# Tuning a minibinder against a ribonuclease P protein

The target is the ribonuclease P protein component from Prosthecochloris.

Target sequence: MDDGQPGCCLQKRDILRGRTAVSRLFAEGRSVRSGRVRLVFLERDASVADAGSSPVRAMFVVSKRNVASAVTRNRLKRLMREAYRLERTEVREYSLPGKAGLLDLAFIYAGKKPANISLHMVRRDIRSLLEDLSGRIGAG

Starting binder sequence: NKLFDTLIEVTVAVLIEIEKGNLKKLKKFVKDELKKLTKLFEKYITKEQKKRFEKGIKEIDKSDEKKVIKIFNSIMPELFMAIP

Backbone model:
Amino acid sequence: MDDGQPGCCLQKRDILRGRTAVSRLFAEGRSVRSGRVRLVFLERDASVADAGSSPVRAMFVVSKRNVASAVTRNRLKRLMREAYRLERTEVREYSLPGKAGLLDLAFIYAGKKPANISLHMVRRDIRSLLEDLSGRIGAG
Amino acid sequence: NKLFDTLIEVTVAVLIEIEKGNLKKLKKFVKDELKKLTKLFEKYITKEQKKRFEKGIKEIDKSDEKKVIKIFNSIMPELFMAIP
């Protein structure tokens, strides 16, 4: 069992959950796309921080309308989760430097031909999104 | 939770439809989906909420893209909060 040490594994506190947080993300968040993945993001005020939650939380979505096969949807969710886990440790700028802010993310698969998608391809898209995100939150 | 998942599915589908850039298709899609959601959530929302949602849905036909998105984003949070 993971003891909560910093590392490459995503913990429950890193996962975006709950109707209030998710509703706010989609209603107020901004959207960007890179390749096959769309990112919706929302900067939260530190004054509303939840105890025990990570400063950056993420969820991973594959729509039934886009990908009919449940097996394929689950595989794509795992690929996006793994890609994010790997790329977030190499791109540390997605946090709000010098601000008491928090960040909620939703990664949405928006590509075609899901049967041929590799981890490498998803990692490239996620890295590009995290770099784009870093510039956007740093600029504001 | 089927209601939560349904709201996420509709939201993501609308985002994708916005990306396609076809206002006529976006209006039809949003209108149809909000009607289905209002019916699906009927026992979890108030009569006042239902009336407001139905009014917003009727306005979609005369709306531009910005207004359609505003209507969608005014209704969806209330549906999320209505989940039992």
């Amino acid at each position: 069992m993971d003891d909560g040490q910093p590392g490459c594994c995503l913990q429950k506190r890193d996962i975006l959950r709950g109707r209030t947080a998710v509703s706010r993300l989609f209603a107020e968040g901004r959207s960007v796309r890179s390749g096959r993945v769309r990112l919706v993001f929302l900067e939260r005020d530190a004054s509303v921080a939840d105890a025990g939650s990570s400063p950056v939380r993420a969820m991973f979505v594959v729509s039934k309308r886009n990908v009919a096969s449940a097996v394929t949807r689950n595989r794509l969710k795992r690929l996006m989760r793994e890609a994010y886990r790997l790329e977030r440790t190499e791109v540390r700028e997605y946090s709000l430097p010098g601000k008491a802010g928090l960040l909620d993310l939703a990664f949405i698969y928006a590509g075609k031909k899901p049967a041929n998608i590799s981890l490498h391809m998803v990692r490239r898209d996620i890295r590009s999104l995290l770099e784009d995100l870093s510039g956007r939150i740093g600029a504001g | 939770n089927k209601l939560f998942d349904t709201l996420i599915e509709v939201t993501v589908a609308v985002l994708i439809e916005i990306e396609k850039g076809n206002l006529k298709k976006l209006k039809k899609f949003v209108k149809d989906e909000l009607k289905k959601l209002t019916k699906l959530f009927e026992k979890y929302i108030t009569k006042e909420q239902k009336k407001r949602f139905e009014k917003g849905i009727k306005e979609i036909d005369k709306s531009d893209e910005k207004k359609v998105i505003k209507i969608f984003n005014s209704i969806m949070p209330e549906l999320f909060m209505a989940i039992p």

Every structure and binding outcome described here was predicted by computer, not measured.

## 1. E9D

E9, on the binder's first helix, lay against target S63 and K64, hydrogen bonding to S63 and the K64 backbone. It was shortened by E9D, and the predicted grip tightened.

D9 kept the backbone bond and formed a salt bridge with target R65, suggesting that the shorter acid placed its charge better. Binder A13 and N73 also settled against target R65 and A27, respectively. This variant became the running best.

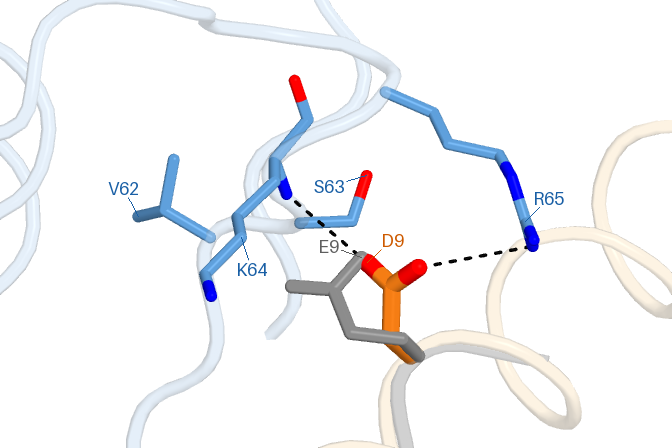
E9D beside target S63, K64 and R65, with the old side chain gray, the new one orange and target residues blue. These views use one predicted model apiece and draw its polar contacts as dashes; the text follows the consensus of the predictions, so the two can differ.

## 2. D9Y + P84L

Binder D9 held target K64 and R65, while P84, at the binder's tail, grazed target R19. If tested, D9Y + P84L would be expected to come out far behind the running best.

The binder shifted, and although L84 met target T20 and S23, Y9 only brushed S63 and R65. The salt bridges from binder D9 and E33 to R65 both vanished. Trading an acid for a bulky ring is a plausible cause, but neither substitution was tried alone.

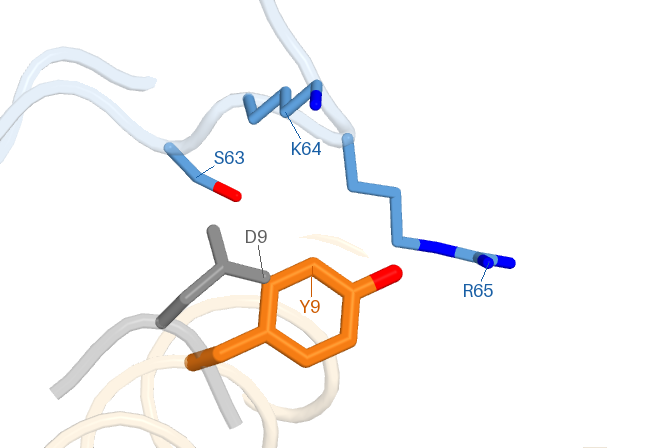
D9Y near target S63, K64 and R65.

## 3. E33I + I83V

E33, on the binder's second helix, paired with target R65, and the backbone of binder I83 hydrogen bonded to target R19. Following E33I + I83V, predicted binding was reduced.

V83 preserved the backbone bond, but I33 found no lasting contact, making the lost salt bridge the likelier explanation.

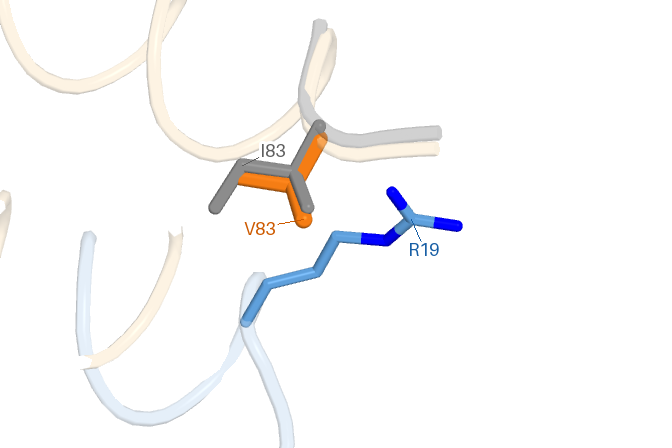
I83V beside target R19.

## 4. D9E + M81Q

Binder D9 engaged target K64 and R65, and M81, on the fourth helix, rested against target R19 and T20. Versus the running best, D9E + M81Q was predicted to be weaker.

E9 returned to its original contacts, without the R65 salt bridge, while Q81 exchanged packing for a hydrogen bond to T20. Undoing the earlier gain probably hurt, though Q81 may have contributed.

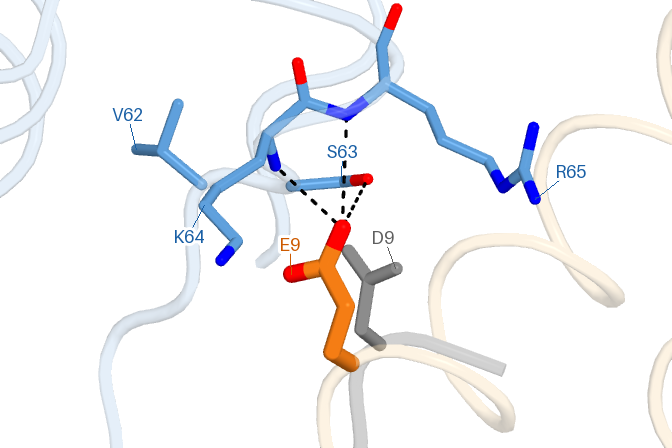
D9E with target S63, K64 and R65.

## 5. V12F + A13Q

On the first helix, V12 touched target I108 and A13 touched target R65. The binder was altered by V12F + A13Q, and its modelled grip loosened sharply.

F12 spread across target S63, I108 and A110, and Q13 stayed on R65, but binder F4 and F80 lost their packing on target R19. The larger side chains may have disturbed how the binder sat.

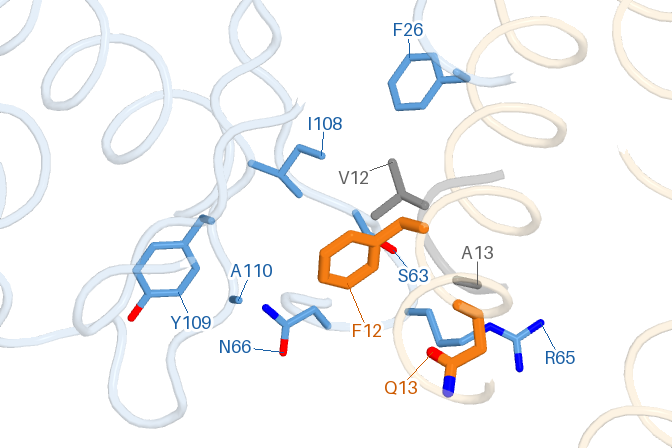
V12F + A13Q near target S63, R65, I108 and A110.

## 6. V10L + L15A

In the first helix, V10 skimmed target R65, and L15 lightly touched target V40 and I108. By prediction, V10L + L15A should finish far behind the running best.

L10 remained marginal, A15 had no stable partner, and binder A13 slipped off R65. Losing leucine's hydrophobic bulk may have mattered, but such faint contacts do not explain so large a drop.

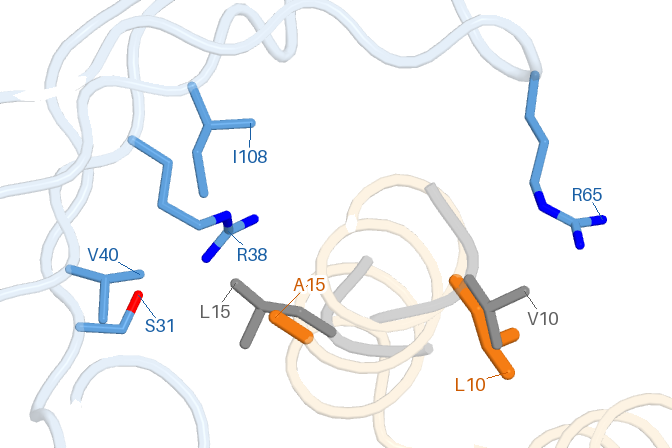
V10L + L15A with target R38, V40, R65 and I108.

## 7. E33R

Binder E33 formed a salt bridge with target R65. After E33R, computed binding was reduced.

R33 placed a positive charge beside R65, and binder D9 lost its salt bridge too. Together with the isoleucine variant, this suggests that position 33 benefits from a negative charge.

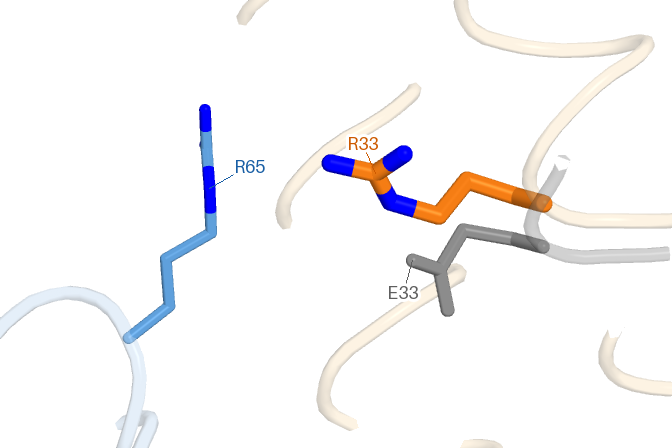
E33R beside target R65.

## 8. A13S + I16E

Binder A13 leaned on target R65, while I16, a helical turn away, made no consistent contact. Against the running best, A13S + I16E was predicted to be stronger.

S13 hydrogen bonded to R65, E16 brushed target R38 and A110, and binder D9 gained packing on target S63. The new bond, the extra acid near an arginine, or both could account for the gain. Both substitutions joined E9D in the running best.

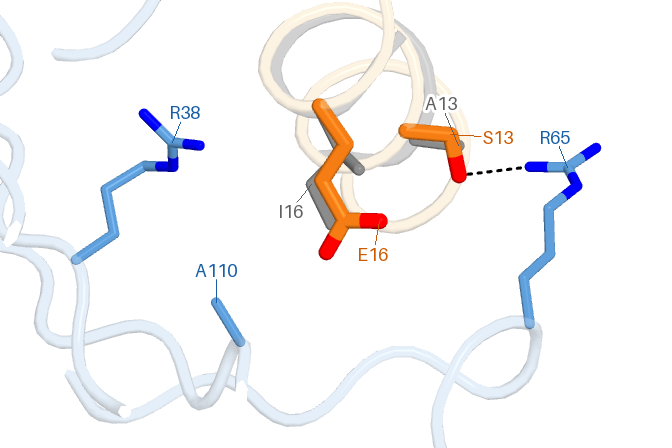
A13S + I16E with target R38, R65 and A110.

## 9. T11G

T11, on the first helix, sat against target F26. T11G removed its side chain, leaving the predicted grip about as it was.

G11 made no lasting contact, but binder V12 picked up F26 and I8 reached target V22, perhaps compensating. The substitution was not kept.

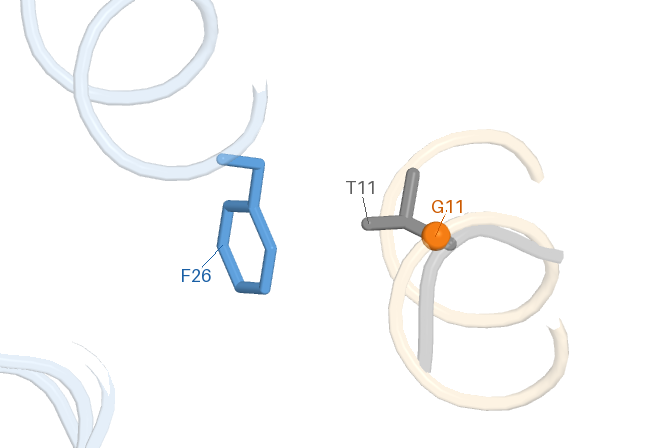
T11G beside target F26.

## 10. L15V + F80I

Binder L15 lay on target F26 and R38, and F80, on the fourth helix, covered target R19 and S23. In a test, L15V + F80I would be expected to trail the running best badly.

V15 kept R38 but lost F26. I80 retained its partners, although binder M81 left target T20. Both new residues are smaller and beta-branched, which may suit these helical sites poorly, but their effects cannot be separated.

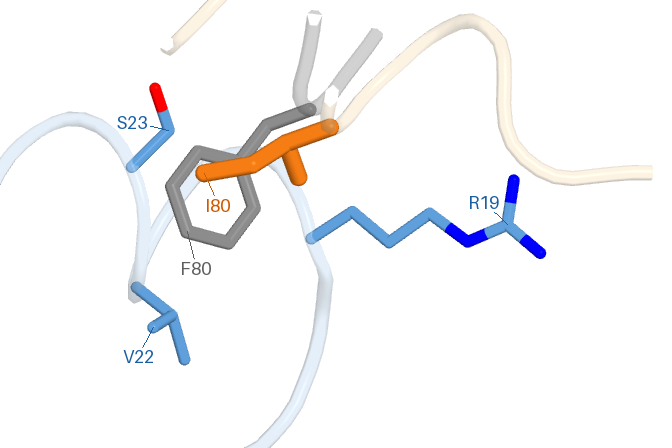
F80I with target R19, V22 and S23.

## 11. V12F

Binder V12 nestled against target I108. Following V12F alone, predicted binding fell steeply.

F12 kept I108 and added target A110, so the contacts offer no clear explanation. Both variants carrying this ring fared very poorly, suggesting that it is too bulky for the site.

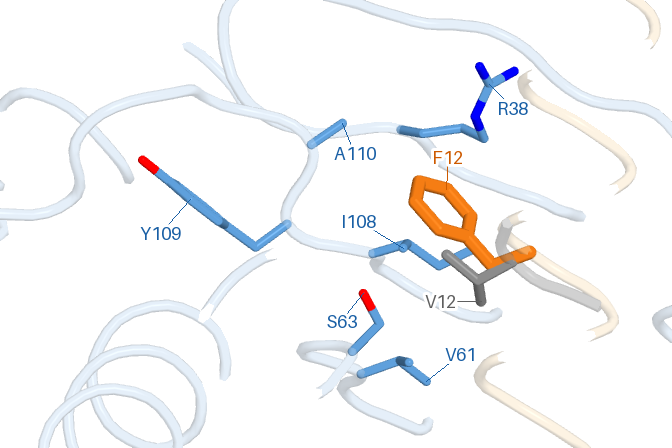
V12F near target V61, S63, I108 and A110.

## 12. F4M + L15F

Along the first helix, F4 touched target R19 and V22, and L15 touched target F26 and R38. Compared with the running best, F4M + L15F was modelled as weaker.

M4 kept its partners and added target S23, while F15 traded F26 for target S31. Binder I8 lost target V61, T11 lost F26, and D9 lost its bond to the target K64 backbone. The pair may have unsettled packing along the helix.

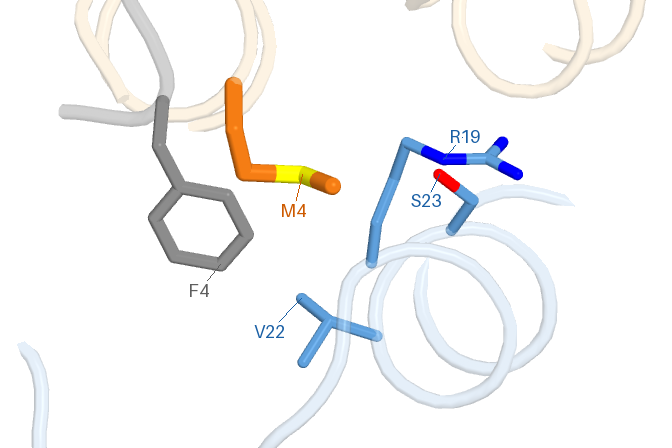
F4M with target R19, V22 and S23.

## 13. F29W + P77L

F29, on the second helix, grazed target R65, and P77, on the fourth, grazed target S23 and A27. With F29W + P77L, the binder's predicted grip loosened.

Both new residues stayed peripheral. Binder I8 lost target F26, while V12 gained F26 and target V61, a reshuffling that does not clearly explain the decline.

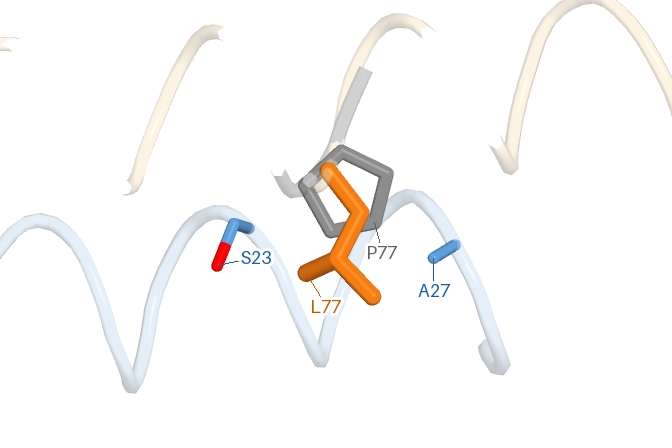
P77L near target S23 and A27.

## 14. F80Y

Binder F80 rested on target R19 and S23. If tested, F80Y would be expected to come out roughly level with the running best.

Y80 kept only S23, so this ring's contact with R19 may be dispensable. The running best retained F80.

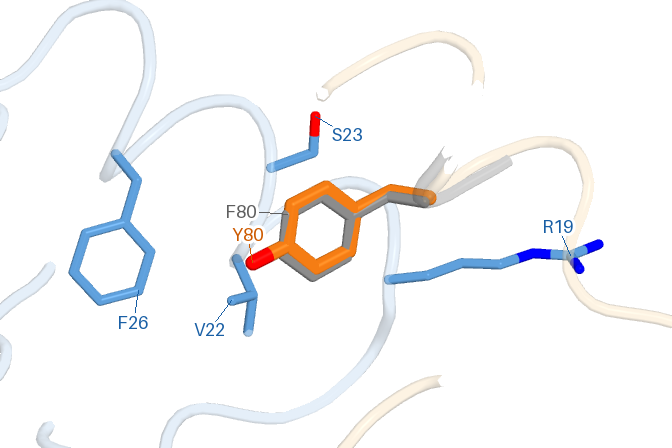
F80Y with target R19, V22, S23 and F26.

## 15. F29Y

Binder F29 made only glancing contact with target R65. Following F29Y, predicted binding was essentially unaltered.

Y29 lay more fully against R65, and binder V12 gained target F26, V61 and S63. The extra contact apparently added little, and the substitution was not carried forward.

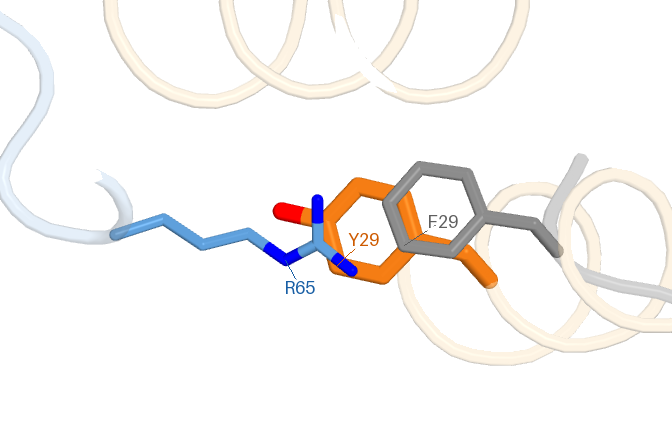
F29Y beside target R65.

## 16. I8V + N73Y

I8, on the first helix, contacted target F26 and V61, while N73, on the fourth, met target A27. Versus the running best, I8V + N73Y was computed to be about equivalent.

V8 lost F26, but Y73 lay against that residue and hydrogen bonded to its backbone. Binder V12 also gained target F26, V61 and S63. Gains and losses may have balanced, and neither substitution was kept.

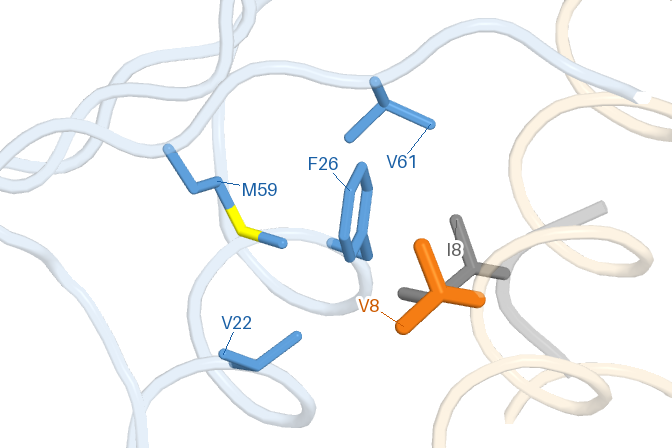
I8V with target V22, F26, M59 and V61.

## 17. I8V

Binder I8 still spanned target F26 and V61. The binder was altered by I8V alone, and its predicted grip stayed about the same.

V8 again lost F26, V12 made the same new contacts, and binder N73 left target A27. Y73 was therefore apparently unnecessary for tolerating V8, and V12 may have taken up the slack. The running best stood.

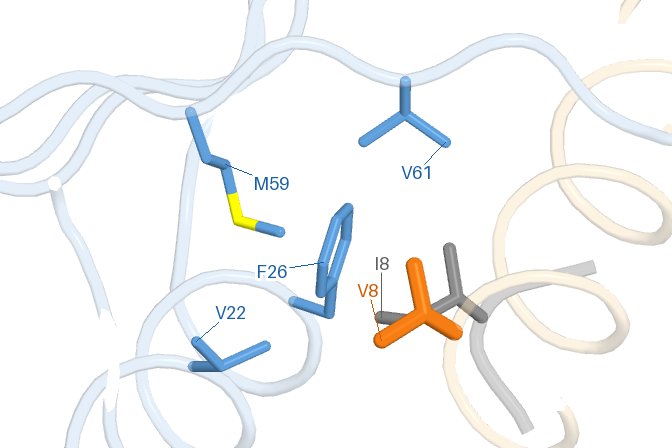
I8V near target V22, F26, M59 and V61.

## The best design and its lessons

The overall best design carried E9D + A13S + I16E. It was predicted to bind far better than the start, with a confidently modelled interface.

Final binder sequence: NKLFDTLIDVTVSVLEEIEKGNLKKLKKFVKDELKKLTKLFEKYITKEQKKRFEKGIKEIDKSDEKKVIKIFNSIMPELFMAIP

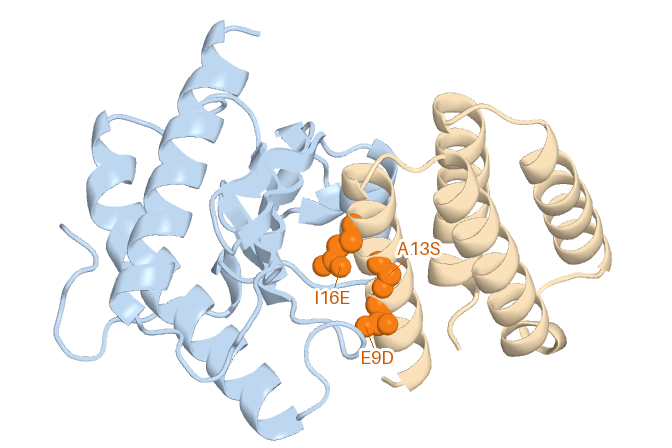
The final complex, with the target pale blue, the binder pale orange and the side chains from E9D + A13S + I16E as orange spheres.

The predictions favor acidic and small polar side chains facing this target's arginines. Around target R65, that means a short acid at binder position 9 and glutamate at 33. Binder S13, which bonded to R65, and E16, near target R38, helped as a pair. Binder E19 formed salt bridges with target R33 and R38, though it was never varied.

Elsewhere they favor hydrophobic residues of the right size: binder V12 on target I108, L15 on target F26 and R38, and isoleucine or valine at 8 on target V61. Binder F4, F80 and M81 surrounded target R19, which also bonded to the backbone of binder I83. Tyrosine was tolerated at binder positions 29 and 80, as was glycine at 11.

The clearest things to avoid in the binder are phenylalanine at 12 and a positive charge at 33. Tyrosine at 9 and replacements for L15 also look risky, although they were tried only alongside other substitutions.